The binder covers a largely acidic surface of a phosphopantetheine-binding protein from Halobacteria, where helices and their connecting loops display aspartates and glutamates among a few hydrophobic side chains.

Target sequence: MSTTTESTVDEIVAERLGLAESAFDDETRFEEDVDAESLDLVELAEAVEATVGVHVPDEDLADLETVGEFKAYVAERA

Starting antibody Fv: VH: EVQLVESGGGLVQPGGSLRLSCAASGFSVRLYAVHWVRQSPGKGLEWVARIDALLGRPRYADSVKGRFTISADTSKNTAYLQMNSLRAEDTAIYYCSRMVRRVFDSESYWGQGTLVTVSS VL: DIQMTQSPILLSASVGDRVTITCRASQDISNRLAWYQQRTNGSPRLLIYSASNLGSGVPSRFSGSRSGTDFTLTISSLQPEDIADYYCQQYYRGLYTFGAGTKVEIK

A model of the two together, with the target as the first chain:
């Protein structure tokens, strides 16, 4: 069972990347699996900050390869 | 207006090196991936490389891995293709492009190309 | 690697004809397929993205469709300005492959 924060991040990922929630999981890689580019990830991080209050700097964002890693990063700092 | 302008093509001997530039305007190479695609005379299109400057993870076609290096200078809004150990089969028109890959992107942009000729 | 098998290599048709070009992917690529037009001495131009969506500024006589791993570009009524080379291109999961191309000419 995901936390409320992780469920919220899943919804933001789905909305910002134009994906059904069934189309990705924690192992899904942003670049390789869903063709995200830098703009997509920057906008995703901005939406997360606006909704959850966790700032994700660009340099940290570049190291978060999977949806699960991104969710864990946010959840740890929420 | 989005524009891409390639430069740096020319004649080079086999085994030589050449550096191509792709000057972009109307969008940021920090946020949008830039691709190189080549076309040999009378032949089809072949994807060569891609750089996404923020993510910093270049990708290469197998035919050029280890010989070509793609990079970007975000302060100049320019992507580069360093071509080493050139071979006759690298002779082509080289295009740089912002290709459709974003989830909602309905446009692609291409330069006019720069000719690279590898010949003795 | 994902291979794109494009056919035919050469297509001769009359003005007004319905023209169909096909590409088959060697594996599932979802709808991550684009069609490009390249006129003589020109740069490629996007016609179709996501298998079936019309690119910006592209005439409505162009359309794309998908059935599994088979993709089709259709020109409903060929015009003289449609003389060009046409390429499919997959962009699935950060890989990029062009089909070999189709030369369309007016007979």
């Amino acid at each position: 069972m995901s936390t409320t924060t992780e469920s919220t991040v899943d919804e933001i990922v789905a909305e910002r990347l134009g994906l059904a929630e069934s189309a990705f999981d924690d192992e899904t890689r942003f670049e390789e699996d869903v063709d995200a580019e830098s703009l997509d990830l920057v906008e995703l991080a901005e939406a997360v900050e606006a909704t959850v209050g966790v700032h994700v700097p660009d340099e940290d964002l570049a190291d978060l390869e999977t949806v699960g890693e991104f969710k864990a990063y946010v959840a740890e700092r929420a | 207006e989005v524009q891409l302008v390639e430069s740096g093509g020319g004649l080079v001997q086999p085994g030589g090196s050449l550096r191509l530039s792709c000057a972009a305007s109307g969008f940021s190479v920090r946020l949008y991936a830039v691709h190189w695609v080549r076309q040999s005379p009378g032949k089809g299109l072949e994807w060569v490389a891609r750089i996404d400057a923020l993510l910093g993870r270049p990708r290469y076609a197998d035919s050029v891995k280890g010989r070509f290096t793609i990079s970007a200078d975000t302060s100049k809004n320019t992507a580069y293709l360093q071509m080493n150990s050139l071979r006759a089969e690298d002779t082509a028109i080289y295009y740089c492009s912002r290709m459709v890959r974003r989830v909602f992107d309905s446009e692609s942009y291409w330069g006019q190309g720069t000719l690279v000729t590898v010949s003795s | 690697d994902i291979q794109m098998t494009q056919s035919p290599i050469l297509l001769s048709a009359s003005v007004g004809d319905r023209v169909t070009i096909t590409c088959r992917a060697s594996q599932d690529i979802s709808n991550r397929l684009a069609w490009y037009q390249q006129r003589t001495n020109g740069s490629p131009r996007l016609l179709i993205y996501s298998a079936s969506n019309l690119g910006s500024g592209v005439p409505s006589r162009f359309s794309g469709s998908r059935s599994g791993t088979d993709f089709t570009l259709t020109i409903s009524s060929l015009q003289p300005e449609d003389i060009a080379d046409y390429y499919c291109q997959q962009y699935y999961r950060g890989l990029y492959t062009f089909g070999a191309g189709t030369k369309v000419e007016i007979k």

H: and L: mark the binder's heavy and light chains, each numbered sequentially; target residues have no prefix. None of these binders has been made or tested, so all structures and binding effects are predictions. Each mutant is compared with the parent, the best design so far.

## Mutant 1

Do R to N at position L:32 and Y to L at position L:91 make a weaker binder?

Prediction: Not weaker, just about equivalent. In CDR-L1, L:R32 only grazes V34, and asparagine makes no lasting contact. In CDR-L3, either side chain at L:91 merely brushes D35. There seems little to lose, and the parent stays.

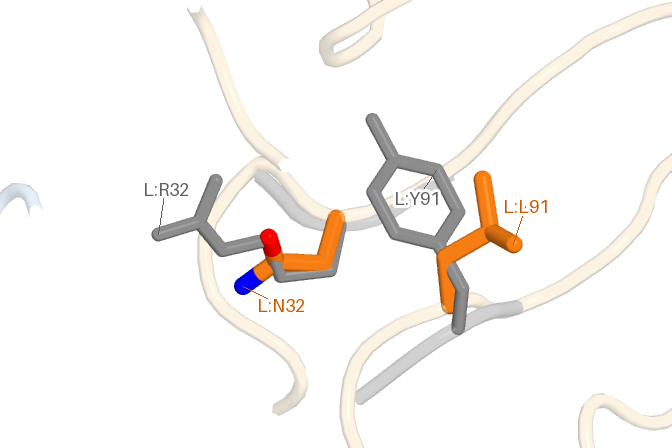
R to N at L:32 and Y to L at L:91, with the old binder overlaid on the new pose; close-ups show old side chains gray, new ones orange and target residues blue, though none is near enough here. Here and below, any dashes link polar atoms that lie close in one sampled model; the description keeps to bonds found in a majority of the models.

## Mutant 2

What do L to D at position H:55, R to L at position H:102 and Y to N at position L:92 do to binding?

Prediction: They impair it severely, leaving no reliable pose. In the parent, H:L55 of CDR-H2 rests against L41, H:R102 of CDR-H3 pairs with D40, and L:Y92 grazes D35. Adding negative charge and removing positive charge probably suits this acidic surface poorly.

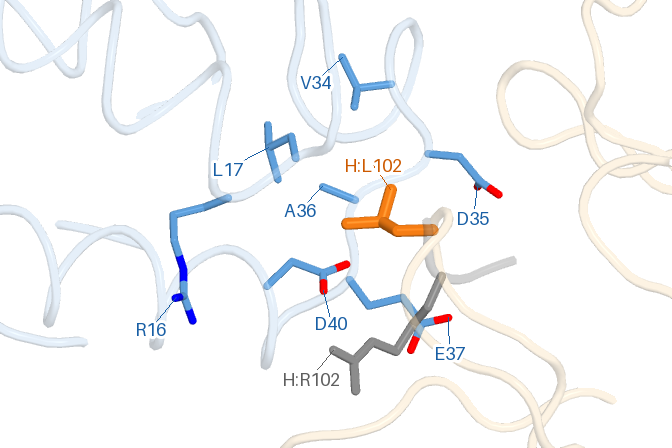
R to L at H:102, with L17, V34 and D40.

## Mutant 3

Do G to R at position H:56, R to K at position H:57 and Y to R at position L:91 make a better binder?

Prediction: Yes, they do. Where glycine had no steady contact, H:R56 lies against E31 and E37, forms a salt bridge with E31 and hydrogen-bonds to the A36 backbone. L:R91 pairs with E37, while H:57 gives up faint contacts with E31 and E65. The added positive charge plausibly helps, and this mutant becomes the parent.

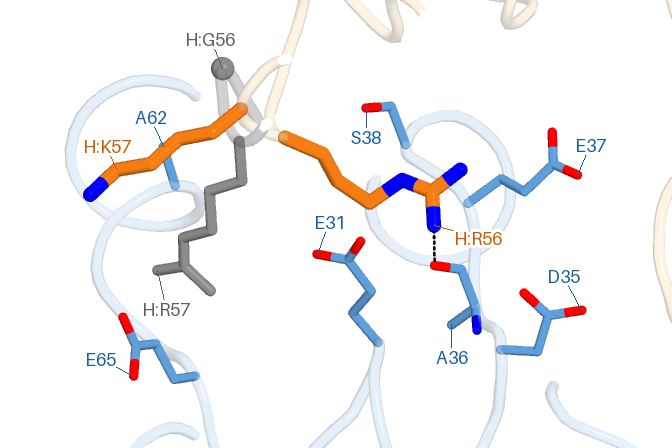
G to R at H:56 and R to K at H:57, with E31, A36, E37 and E65.

## Mutant 4

Is binding weaker with R to Y at position H:30, R to G at position H:56 and R to Y at position L:91?

Prediction: Yes, much weaker. The reversions erase the salt bridges from H:56 to E31 and L:91 to E37. In CDR-H1, H:Y30 offers D58 a hydrogen bond in place of a charge pair. Any of these losses could contribute.

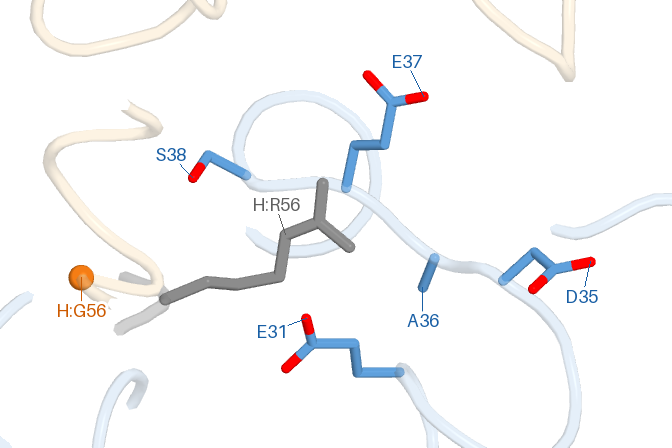
R to G at H:56, with E31, A36 and E37.

## Mutant 5

How do L to S at position H:54 and R to V at position H:56 affect binding?

Prediction: They damage it badly, and no dependable pose emerges. Serine is probably too small to replace H:L54 against S38 and D58, and valine cannot supply the charge that H:R56 presents to E31.

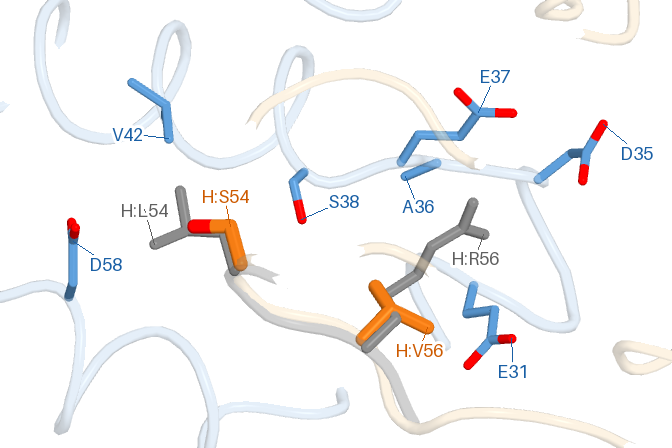
L to S at H:54 and R to V at H:56, with E31, S38 and D58.

## Mutant 6

Is the binder better with A to L at position H:33, R to H at position H:59 and R to Y at position H:101?

Prediction: No, far worse, with its placement uncertain. The parent's H:R59 pairs with E31 and E32, and H:R101 with D40 and E43. Mostly neutral rings are unlikely substitutes. Leucine might also crowd E37, which H:A33 just reaches.

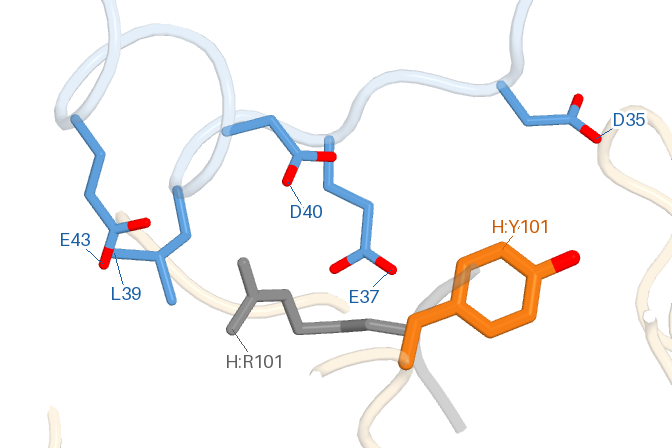
R to Y at H:101, with E37, L39, D40 and E43.

## Mutant 7

Do L to F at position H:31, L to V at position H:54 and V to H at position H:100 weaken the binder?

Prediction: Yes, greatly. H:F31 keeps L39 and adds V42, while H:100 still only skims E37. The shorter H:V54 holds S38 but loses D58, and neighboring H:L55 leaves S38 and A62. Looser CDR-H2 packing may matter, though the contacts hardly explain so large a drop.

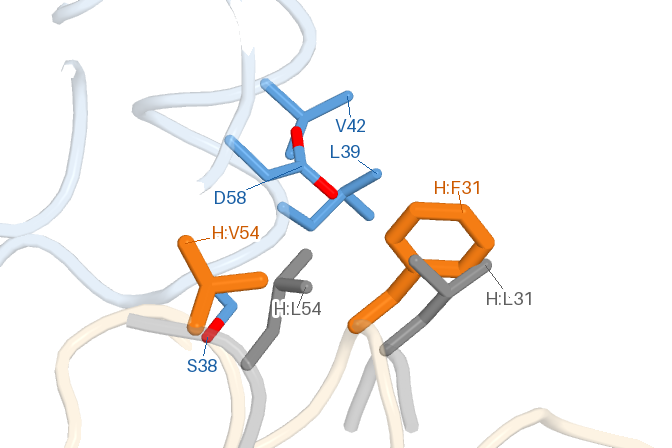
L to F at H:31 and L to V at H:54, with S38, L39, V42 and D58.

## Mutant 8

What happens to binding with R to P at position H:30, R to Y at position H:101 and F to Y at position H:104?

Prediction: It suffers heavily. H:30 loses its salt bridge to D58, H:104 leaves R16, and H:101 lets go of E37, L39, D40 and E43. H:R102 takes over L39, D40 and E43 but abandons L17 and V34, suggesting that one arginine cannot serve both patches.

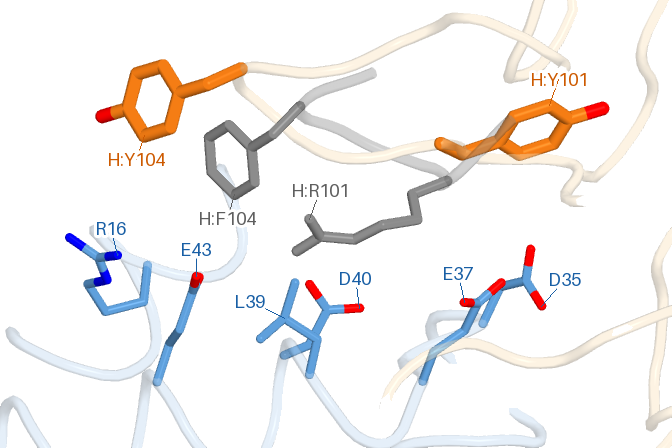
R to Y at H:101 and F to Y at H:104, with R16, L39, D40 and E43.

## Mutant 9

Do R to G at position H:56 and D to E at position H:105 improve the binder?

Prediction: No, they make it worse. H:105 has no steady target contact as either acid, while glycine forfeits the hold of H:R56 on E31, A36 and E37. Losing the arginine is the likelier cause.

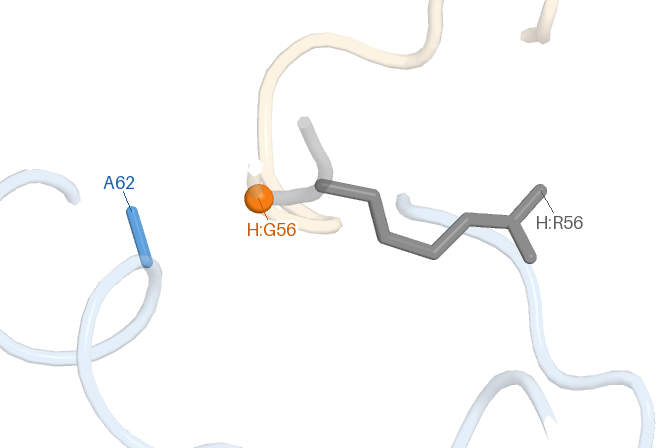
R to G at H:56, with the old binder overlaid on the new pose and A62 drawn.

## Mutant 10

Is this a weaker binder with A to T at position H:33 and D to E at position H:52?

Prediction: No, roughly equivalent. The H:T33 hydroxyl turns a faint contact with E37 into a hydrogen bond, and H:E52 preserves the aspartate's hydrogen bonds to S38. Salt bridges from H:R30 to D58 and H:R59 to E32 disappear, perhaps offsetting the gain. The parent stays.

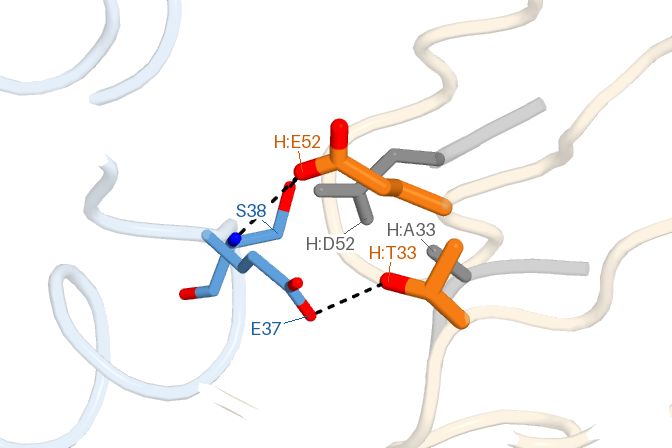
A to T at H:33 and D to E at H:52, with E37 and S38.

## Mutant 11

What do R to A at position H:30, D to Y at position H:52 and R to K at position H:102 do to binding?

Prediction: They impair it sharply, and the pose becomes unreliable. Alanine cannot pair with D58, and tyrosine may be too bulky where H:D52 meets S38. Lysine keeps the charge but may not reproduce the hydrogen bonds from H:R102 to the L17 and V34 backbone.

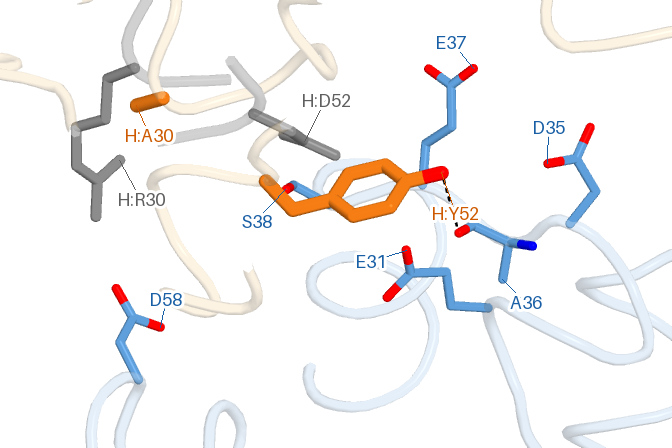
R to A at H:30 and D to Y at H:52, with E37, S38 and D58.

## Mutant 12

Do P to E at position H:58, V to P at position H:100 and S to P at position H:106 make a better binder?

Prediction: Yes, they do. H:100 grazes E37 before and after, and the other positions make no steady contact, so direct interactions do not explain it. The prolines may stiffen CDR-H3. Elsewhere, H:L55 trades A62 for E31 and E37. All these mutations pass into the new parent.

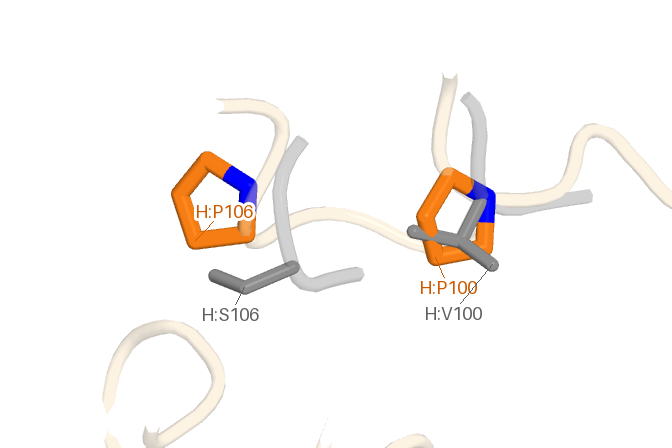
V to P at H:100 and S to P at H:106, with no target residue near enough to draw.

## Mutant 13

Do P to F at position H:100, R to K at position H:101 and R to Q at position L:32 leave a weaker binder?

Prediction: Yes, a far weaker one. H:K101 retains E37 and D40 but loses L39 and E43, hinting that arginine's reach matters alongside its charge. Neutral L:Q32 drops the parent's salt bridge to D35, and H:F100 loses even the faint contact with E37.

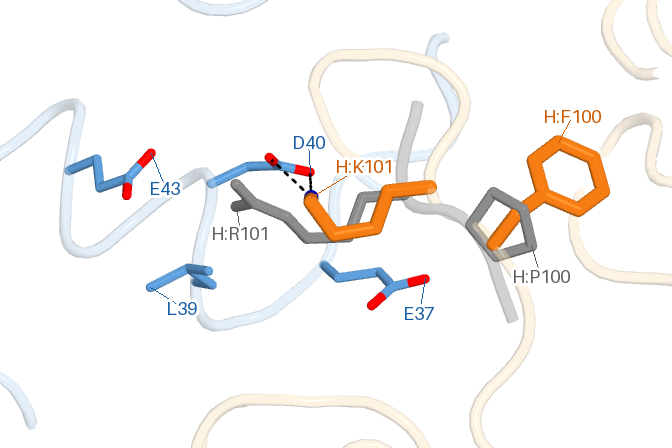
P to F at H:100 and R to K at H:101, with E37, L39, D40 and E43.

## Mutant 14

How does binding respond to R to L at position H:30, R to H at position H:56 and R to N at position H:101?

Prediction: It falls steeply. H:30 loses D58, and H:56 loses D63, its salt-bridge partner in this parent. H:N101 still touches E37 and hydrogen-bonds to D40 but misses L39 and E43. Shorter, largely neutral side chains apparently cannot replace these arginines together.

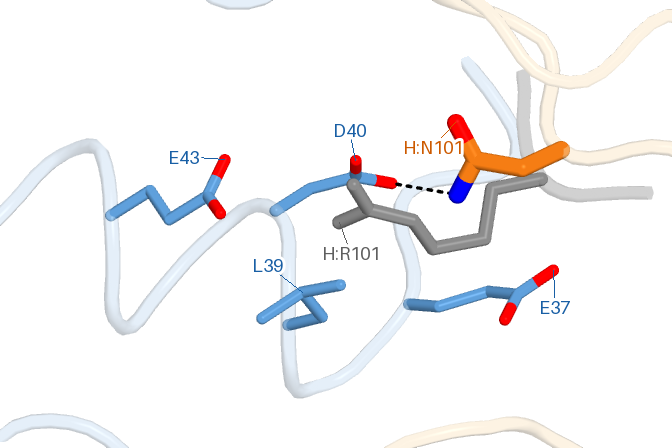
R to N at H:101, with E37, L39, D40 and E43.

## Mutant 15

Is the binder better with D to N at position H:52 and A to T at position H:53?

Prediction: Yes, it is. H:D52 sits near the like-charged E37. Asparagine removes that charge, keeps the hydrogen bond to the S38 backbone and adds one to E31. H:T53 newly brushes S38, and H:R50 gains a salt bridge with D35. Relieved repulsion is a plausible reason, and both mutations enter the parent.

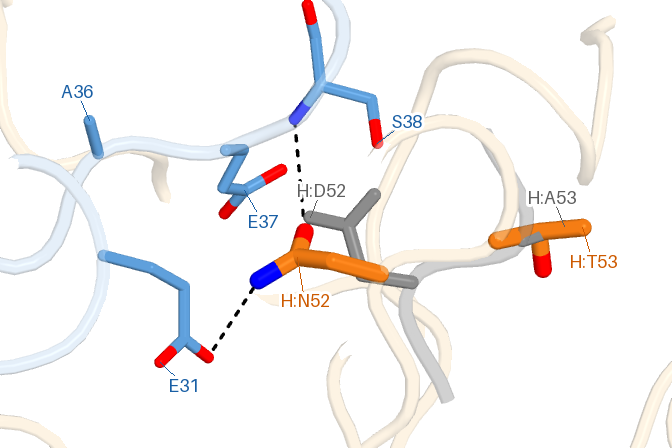
D to N at H:52 and A to T at H:53, with E31, E37 and S38.

## Mutant 16

Is binding weaker with L to P at position H:31, R to K at position L:32 and R to Q at position L:93?

Prediction: Yes, much weaker, with no trustworthy pose. H:L31 lies against L39 and shares a backbone hydrogen bond with it, an arrangement proline could distort. The light-chain changes seem less suspect, since L:R32 has no steady contact in this parent and L:R93 only skims E32 and D33.

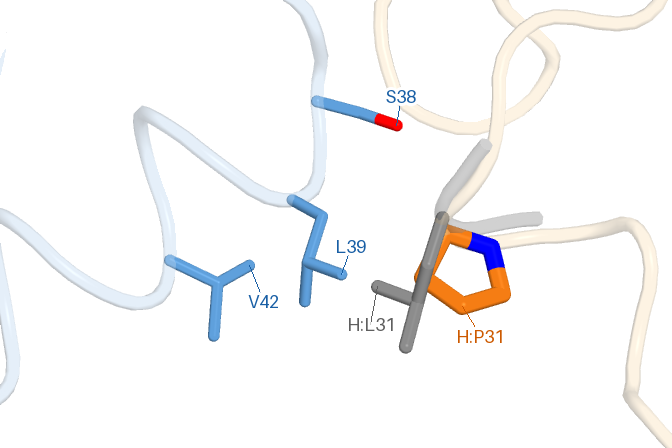
L to P at H:31, with S38, L39 and V42.

## Mutant 17

What do N to D at position H:52, K to R at position H:57 and G to L at position L:94 do to binding?

Prediction: They impair it greatly. H:D52 returns negative charge beside E37 and loses the hydrogen bond to E31. H:57 swaps salt bridges with E32 and E65 for one with E31, and L:94 goes from grazing E32 and D35 to resting on E31. Renewed repulsion may contribute, but it is not isolated.

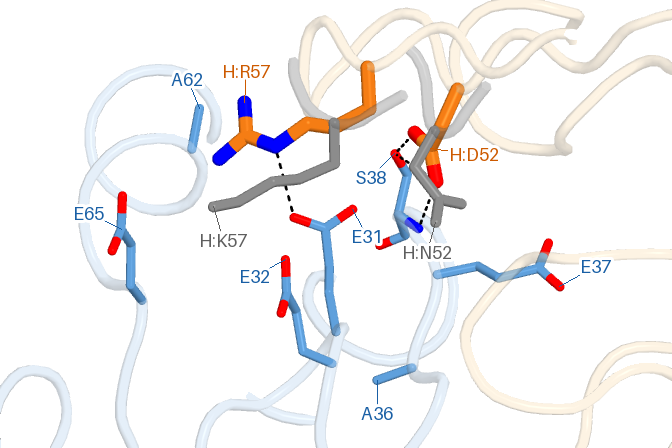
N to D at H:52 and K to R at H:57, with E31, E32, E37 and E65.

## What this target wants

The best design is mutant 15, which also carries the mutations of mutants 3 and 12. It is predicted to bind far better than the starting antibody, with a confidently modelled interface.

Final sequence: VH: EVQLVESGGGLVQPGGSLRLSCAASGFSVRLYAVHWVRQSPGKGLEWVARINTLLRKERYADSVKGRFTISADTSKNTAYLQMNSLRAEDTAIYYCSRMPRRVFDPESYWGQGTLVTVSS VL: DIQMTQSPILLSASVGDRVTITCRASQDISNRLAWYQQRTNGSPRLLIYSASNLGSGVPSRFSGSRSGTDFTLTISSLQPEDIADYYCQQRYRGLYTFGAGTKVEIK

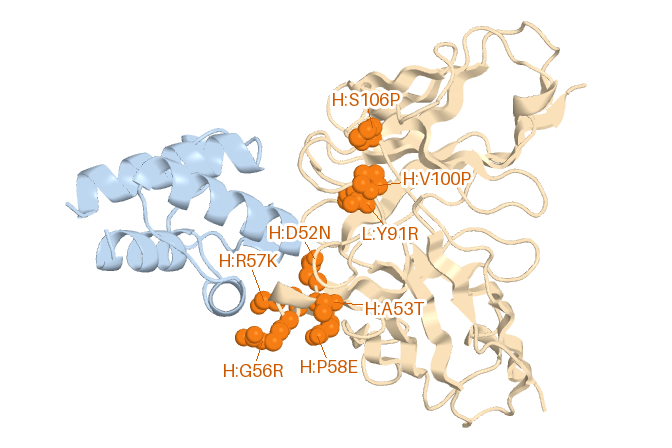
The whole final complex, with the target pale blue, the binder pale orange and side chains that differ from the start as orange spheres.

The predictions favor long, positive heavy-chain side chains facing the target's acids: H:R30 at D58, H:R50 at E31 and D35, H:R56 at D63, H:K57 at E32 and E65, H:R59 at E31 and E32, and H:R101 at D40 and E43. H:R102 instead engages the backbone of L17 and V34.

Between these charges, they favor hydrophobic packing from H:L31 and H:Y32 on L39, H:L54 on D58, H:L55 around S38 and L41, and H:V103 on L17, with a neutral hydrogen-bonding asparagine at H:52 beside E37. The light chain contributes less, chiefly through L:Y96 at D35.

They disfavor stripping interface arginines, shortening H:L54, putting proline at H:31, or placing acids or bulky rings against the E37 and S38 region. Because every mutant combines mutations, these preferences remain inferences about each position.